Designing a nanobody against the ribonuclease P protein component

A phenylalanine on one of the target's helices marks this site, with aromatic rings from the starting binder gathered around it and basic side chains nearby. The target is the ribonuclease P protein component from Sulfuriferula, and the binder is a 120-residue nanobody.

Target sequence: MNIRYTFPRSCRLLKTDEYSSVFNFRCGKTGQYLNIYAKPNIENSSARLGIVVGKKQLRTAVARNLAKRVVRDMFRLHRNELPNLDYIVRINKPFTKDESNVVRNELILLFKKSKRCLDS

Starting nanobody: EVQLVESGGGLVQPGGSLTLSCAASGFTGSIDSMAWYRQAPGKKRELVAGVFFDGFTYYMDSVKGRFTISRDNAKNSVYLQMNSLRAEDTAVYYCAAQEDLSYGDLKDYWGQGTLVTVSS

The two are predicted to dock like this:
């Protein structure tokens, strides 16, 4: 019932300089389907998320929308456990609905690994 | 052994152009991103531009529209086309690369730098 959007605008990376700032921090963890990049966000009270989906890698709108939904869902589910980091999730490889659980498990592991970016 | 070798630096007048090149060799994993940084005397090293394997680019605001980063994956090379150069662009320019070690950290490598001097 309460699976409403708890992904408010304040939890989103919206500006290009916010993305560049995270990439400039140069802390990232790699997986089969996803890479995650993270930077401490001292000025914010919560974790924030940006998503990069390249049209070269994910050629259909269906593939891009599935990838975004999986990443947003997992961020929402784990938001209260995540440290105050700005996260960018970059989609490296398209995946099907049948592969979604593998991707969700990978993202959980990447969130755990990205906590080391607090000490960079 | 991993090596990043920069070339193309030199002396140029304001309004002029230069192309920087960086050749990467000795990587065992794939190269996730390549980037140019610069360091002017007495200042911190700062991002100029970066590019991912799939062609996604990012720039610092002060160089947008003047500088273009590009990448040749077959040659493991990155290029920086610098147009409309200004005195404040004077710096040592460093090539950087992040190696994807699969299911692990991104590992940073840095070149030795190439000097760009913009003076009338």
């Amino acid at each position: 019932m309460n699976i409403r959007y708890t992904f408010p605008r304040s939890c989103r990376l919206l500006k290009t300089d916010e993305y560049s700032s995270v990439f400039n921090f140069r802390c990232g963890k790699t997986g089969q389907y996803l890479n995650i990049y993270a930077k401490p966000n001292i000025e914010n009270s919560s974790a924030r998320l940006g998503i990069v989906v390249g049209k070269k890698q994910l050629r259909t709108a269906v593939a891009r929308n599935l990838a975004k939904r999986v990443v947003r869902d997992m961020f929402r589910l784990h938001r209260n456990e995540l440290p105050n980091l700005d996260y960018i999730v970059r989609i490296n490889k398209p995946f099907t609905k049948d592969e979604s659980n593998v991707v969700r498990n990978e993202l959980i592991l990447l969130f755990k690994k990205s906590k080391r970016c607090l000490d960079s | 052994e991993v090596q990043l070798v920069e070339s193309g630096g030199g002396l140029v007048q304001p309004g002029g152009s230069l192309t920087l090149s960086c050749a990467a060799s000795g990587f065992t994993g794939s190269i996730d991103s390549m980037a140019w940084y610069r360091q002017a005397p007495g200042k911190k090293r700062e991002l100029v531009a970066g590019v991912f394997f799939d062609g996604f680019t990012y720039y610092m605001d002060s160089v947008k529209g003047r500088f273009t980063i590009s990448r040749d994956n077959a040659k493991n090379s990155v290029y920086l086309q610098m147009n409309s150069l200004r005195a404040e662009d004077t710096a040592v320019y460093y090539c950087a690369a992040q190696e994807d070690l699969s299911y692990g950290d991104l590992k940073d490598y840095w070149g030795q730098g190439t000097l760009v001097t913009v003076s009338s």

Every structure and outcome here is a model's prediction, and none has been checked by experiment. Residues are numbered sequentially along each chain, without an antibody numbering scheme. All edits are to the binder, and each mutant is made from and compared with the running best, initially the starting nanobody.

1. F53W enlarges a CDR2 ring that has no steady contact with the target. Would you tag this mutant better, worse or a tie? Result: Worse, by prediction. The nanobody takes a different pose, with W53 against target L66, R69 and K97 and hydrogen-bonded to target D73. The larger ring may favor a competing patch.

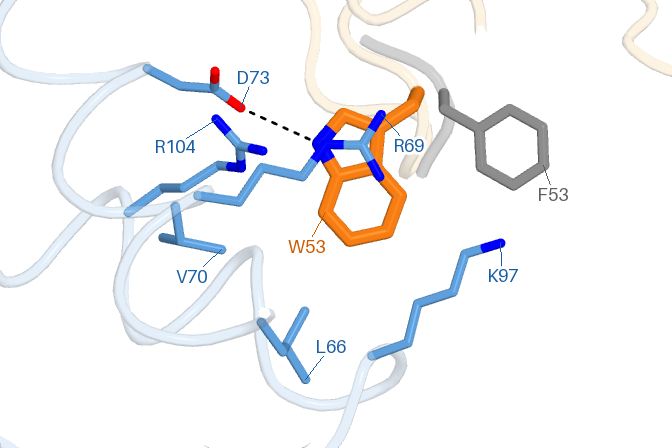
F53W near target L66, R69, D73 and K97, with the old binder laid onto the new pose, the old side chain gray, the new one orange and target residues blue. These views use one predicted model apiece and draw its polar contacts as dashes; the discussion ignores those that don't recur across predictions.

2. D32N removes the charge from a CDR1 aspartate that hydrogen-bonds to target N35 and Y37 and forms a salt bridge with target R90. What is your verdict? Result: Unfavorable; predicted binding goes down. No reliable pose emerges. Asparagine can still form hydrogen bonds, so the likely cost in this design is the salt bridge.

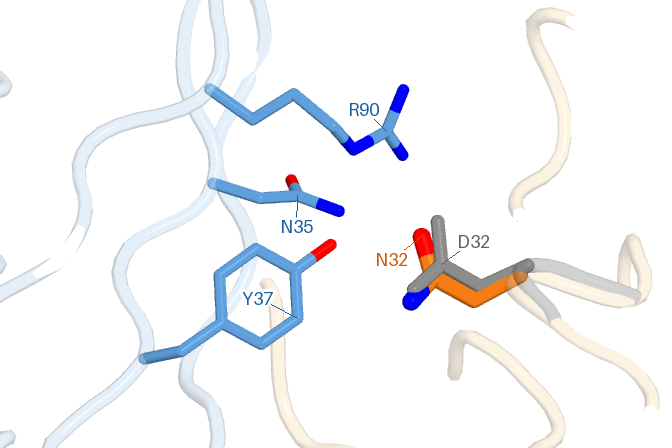
D32N laid onto the earlier pose, with target N35, Y37 and R90.

3. D32N and F53W now come together, changing both the aspartate that engages target N35, Y37 and R90 and the ring without a steady partner. How does the favorability of binding respond? Result: It is predicted to be about the same, and the running best stays. In a different pose, N32 hydrogen-bonds to target R69 and D73, while W53 meets target L66, R69, K97 and D73. Both residues seem to suit this other patch, which may be why their separate penalties do not add up.

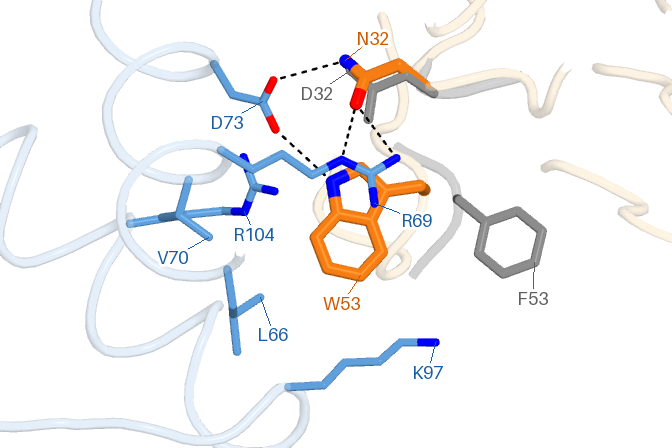
D32N and F53W near target L66, R69, D73 and K97, with the old binder laid onto the new pose.

4. Y58F takes the hydroxyl off a CDR2 tyrosine resting against target S20 and F23. We need a binder at least as good as the running best, so does this one clear the bar? Result: No, it is predicted to fall short. The binder sits differently, with F58 against target L77. The hydroxyl may help suit the ring to the partly polar surface around target S20.

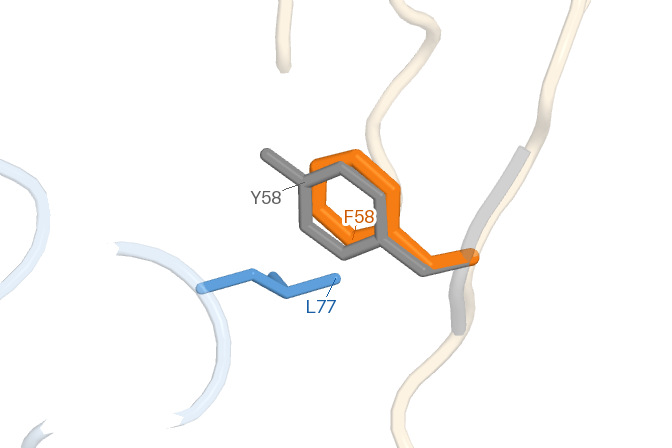
Y58F near target L77, with the old binder laid onto the new pose.

5. A97E puts an acid in place of a CDR3 alanine that only grazes target R26. Tighter or looser? Result: Looser, the model predicts, and it cannot place the binder with confidence. Pairing with the arginine looks plausible, but the base of the loop may lack room for a long, charged side chain.

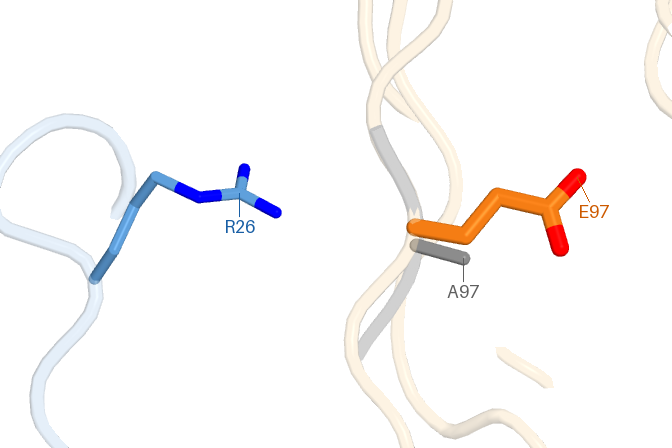
A97E with target R26.

6. D32Y replaces the aspartate that engages target N35, Y37 and R90, while Q98A trims a CDR3 glutamine that lies against target R26 and hydrogen-bonds to its backbone. Better, worse or a tie? Result: Far worse in the prediction, with no dependable pose. Crowding by the tyrosine and loss of the glutamine's hold are both possible, and their shares cannot be separated.

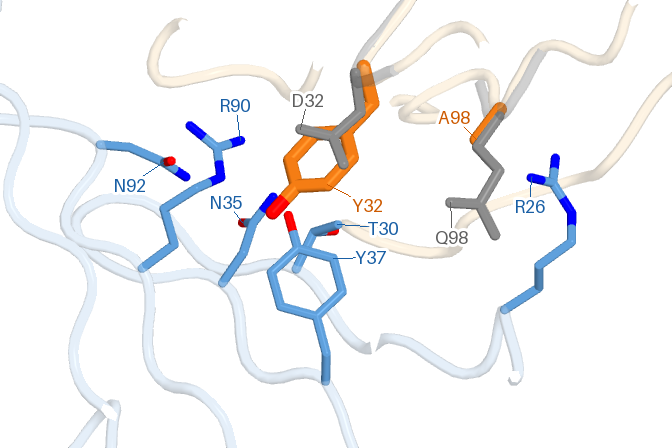
D32Y and Q98A laid onto the earlier pose, with target R26, N35, Y37 and R90.

7. F56M puts a flexible side chain in place of a CDR2 ring nestled against target F23 and V52. What verdict would you give? Result: Strongly unfavorable; predicted binding drops steeply. The pose becomes uncertain. Methionine is also hydrophobic, which suggests that this patch needs the ring's flat, rigid shape as well.

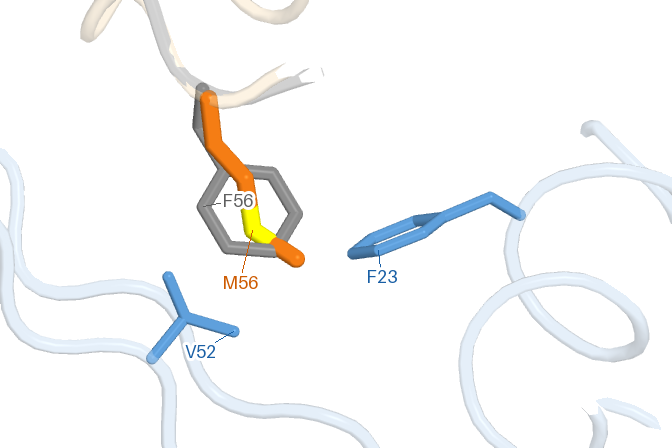
F56M laid onto the earlier pose, with target F23 and V52.

8. Y103S shrinks a CDR3 tyrosine that hydrogen-bonds to target T30 through its backbone. What happens to the favorability of binding? Result: It is predicted to rise greatly, and this mutant becomes the running best. The pose shifts, and S103 merely brushes target K113. That contact does not explain the gain; perhaps shedding a bulky ring lets the loop settle more comfortably.

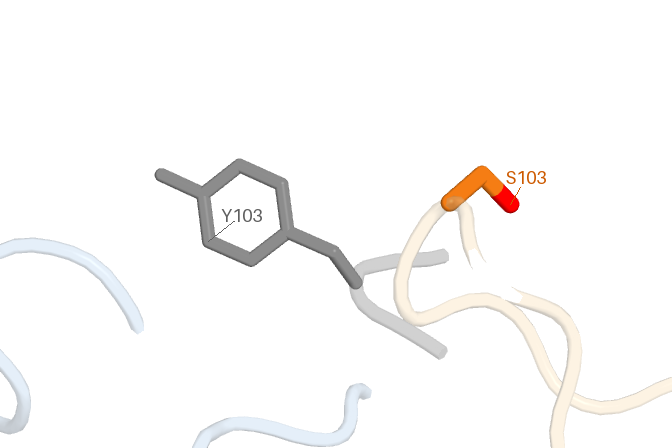
Y103S, with the old binder laid onto the new pose and no target residue near enough to draw.

9. Y58I puts a branched aliphatic side chain where the tyrosine meets target S20 and F23. Does it at least match the running best, which now carries S103? Result: No, it is predicted to fall far short. No convincing pose is found. Isoleucine probably cannot reproduce the ring's broad contact with the target helix.

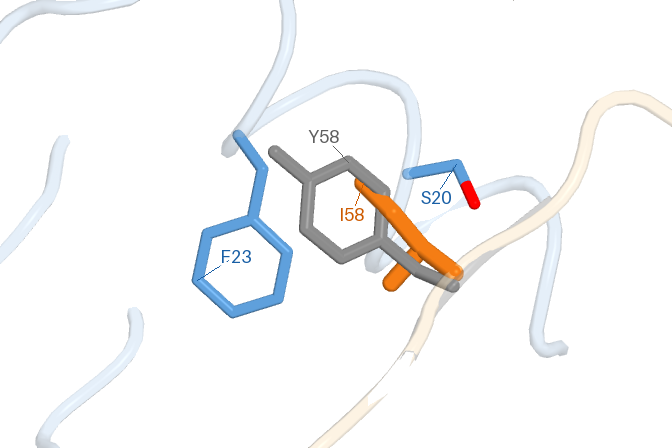
Y58I laid onto the earlier pose, with target S20 and F23.

10. D32N and F53W are paired again, now alongside S103. In this running best, D32 hydrogen-bonds to target N35 and Y37, and F53 lightly touches target Q57, R90 and N92. Tighter or looser? Result: Tighter, by prediction, and both edits join the running best. The pose shifts, N32 keeps the hydrogen bond to target Y37, and W53 rests against target N92. D32 already lacks its salt bridge to target R90 once S103 is present, so losing the charge may now cost little, while the larger ring may add packing. Neither edit is tested alone in this setting, so the credit belongs to the pair.

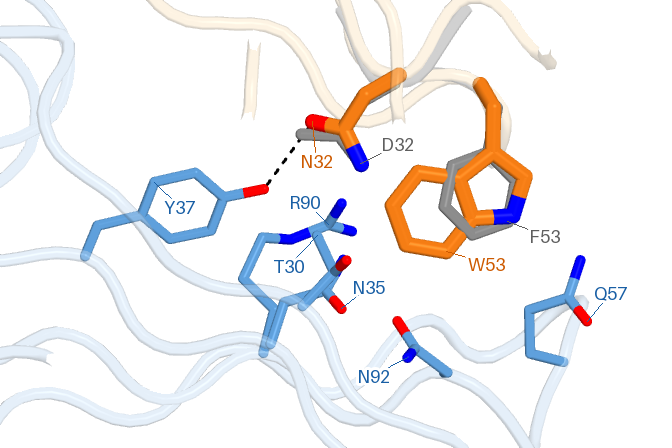
D32N and F53W with target N35, Y37, Q57, R90 and N92.

11. Y58G removes the whole side chain that lies against target S20 and F23. Which tag fits: better, worse or tie? Result: Far worse, as modelled, with no trustworthy pose. Glycine offers the target helix almost no packing surface and may also loosen the binder's backbone.

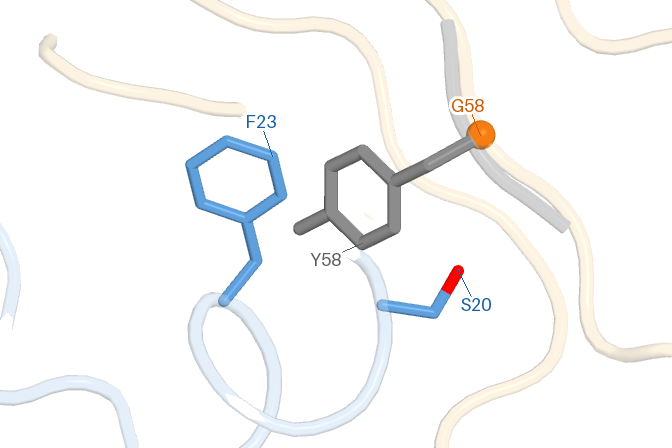
Y58G laid onto the earlier pose, with target S20 and F23.

12. S103E adds an acid where serine skims target K113, and L106T shortens a CDR3 leucine seated on target G28, T30 and Y37. Your verdict on the pair? Result: Very unfavorable; expected binding falls sharply. In a different pose, E103 has only glancing contact with target R12, as does T106 with target Y5, T6 and R76. Losing the leucine's hydrophobic cover of the target strands is a plausible cause, but the new charge may contribute.

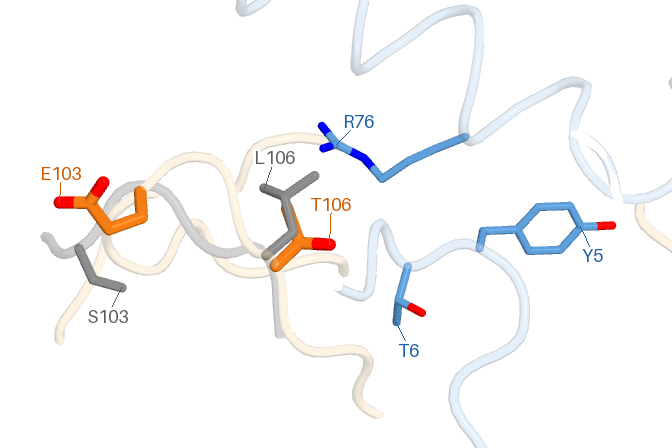
S103E and L106T, with target Y5, T6 and R76 and the old binder laid onto the new pose.

13. G29S changes a CDR1 glycine with no steady target contact, and F52Y adds a hydroxyl to a CDR2 ring lodged among target F23, Y37 and R90. How is the favorability of binding affected? Result: It is computed to go far down. The binder docks differently, with Y52 against target D73 and R104 and S29 still without a steady partner. The ring's central position makes F52Y the likelier cause, though this mutant alone cannot show that.

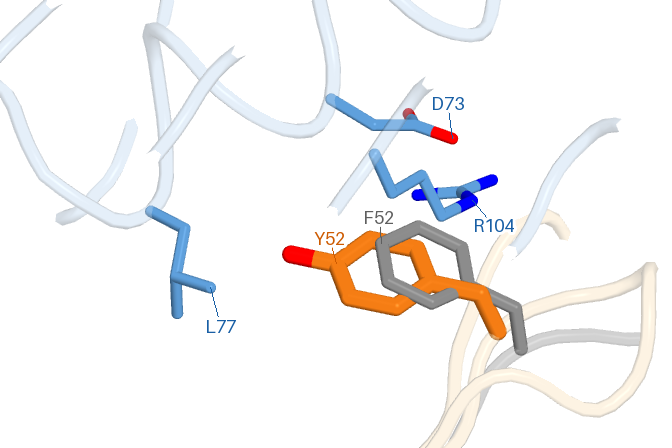
F52Y near target D73, L77 and R104, with the old binder laid onto the new pose.

14. Y58S keeps a hydroxyl but drops the ring that contacts target S20 and F23. Does this mutant clear the bar set by the running best? Result: No, the prediction puts it far below, and its pose is unresolved. Serine is probably too short to supply the packing or to put its hydroxyl where tyrosine does.

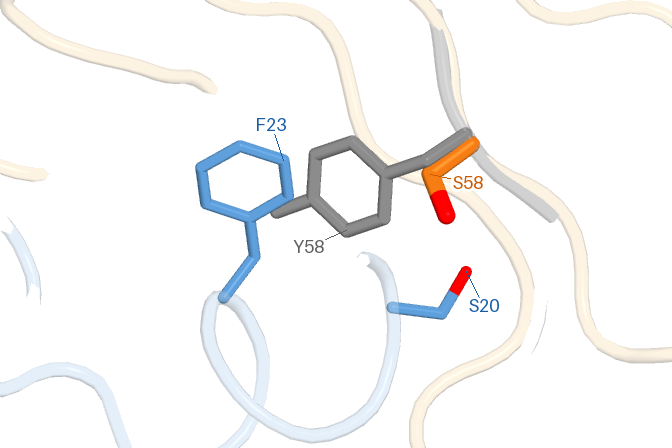
Y58S laid onto the earlier pose, with target S20 and F23.

15. D54A cuts back a CDR2 aspartate that leans on target Q57 and forms a salt bridge with target R90. Tighter or looser? Result: Much looser, by prediction, and no pose can be assigned with confidence. D54 is the running best's only salt-bridge partner for that arginine, so its removal probably leaves a positive charge uncompensated within the interface.

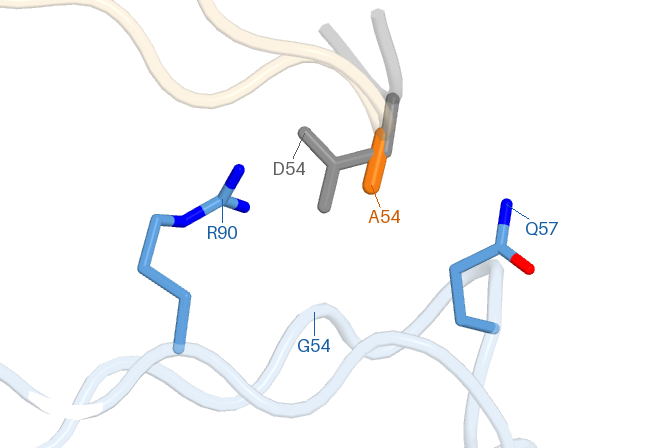
D54A laid onto the earlier pose, with target G54, Q57 and R90.

16. F52Y now comes alone, at the ring that contacts target F23, Y37 and R90. Better, worse or a tie? Result: Far worse, says the model. The pose is again different, with Y52 against target D73 and R104 and hydrogen-bonded to the backbone of that aspartate. F52Y thus does the damage without G29S, perhaps because the original niche has no room or partner for a hydroxyl.

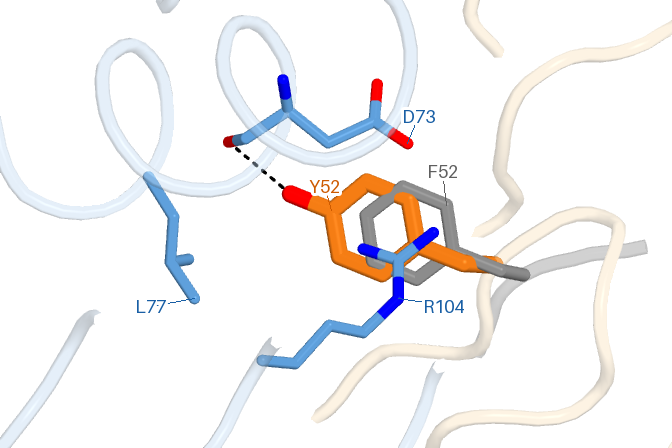
F52Y beside target D73, L77 and R104, with the old binder laid onto the new pose.

17. D54L puts a hydrophobic side chain in place of the aspartate that meets target Q57 and R90, and A96Y enlarges a CDR3 alanine in faint contact with target R26. What is the verdict? Result: Strongly unfavorable; predicted binding goes far down, with no reliable pose. As with D54A, losing the salt bridge could be enough, so the effect of A96Y remains unknown.

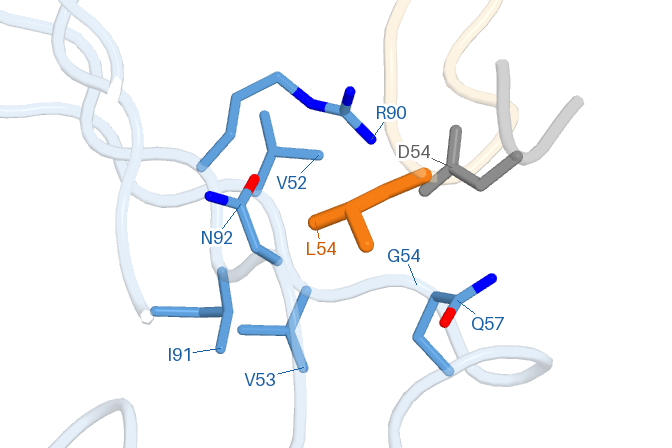
D54L laid onto the earlier pose, with target V52, Q57, R90 and N92.

The best design overall is mutant 10, which carries D32N, F53W and Y103S. It is predicted to bind far better than the starting nanobody, and its interface is modelled with confidence.

Final sequence: EVQLVESGGGLVQPGGSLTLSCAASGFTGSINSMAWYRQAPGKKRELVAGVFWDGFTYYMDSVKGRFTISRDNAKNSVYLQMNSLRAEDTAVYYCAAQEDLSSGDLKDYWGQGTLVTVSS

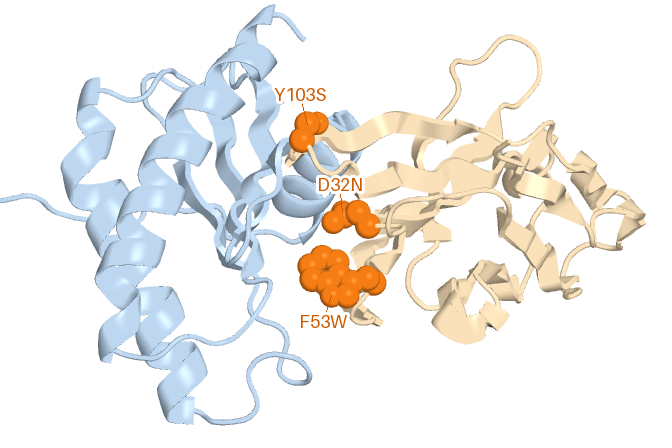
The whole final complex, with the target pale blue, the binder pale orange and the side chains changed by D32N, F53W and Y103S as orange spheres.

So what does this target want from a binder? The predictions favor an aromatic cluster in CDR2 around target F23, with phenylalanine at binder positions 52 and 56 and tyrosine at 58. Beside it they favor an aspartate at binder position 54 to pair with target R90. They also prefer a small serine to tyrosine at binder position 103 and, in that setting, asparagine at 32 together with tryptophan at 53.

The favored model completes the interface with CDR3 and the framework, though these contacts are not tested one at a time. Binder Q98 and D108 hold target R26, binder D105 pairs with target K29, binder D100 and G104 hydrogen-bond to target T30, and binder L106 supplies hydrophobic packing on the strands. Framework Y37 and L47 meet target N24.

The predictions argue against removing the binder's rings at 56 or 58, adding a hydroxyl at 52 or dropping it at 58, neutralizing 54, and placing glutamate at 97. They also favor judging edits in context, since the same pair can tie in one design and improve another.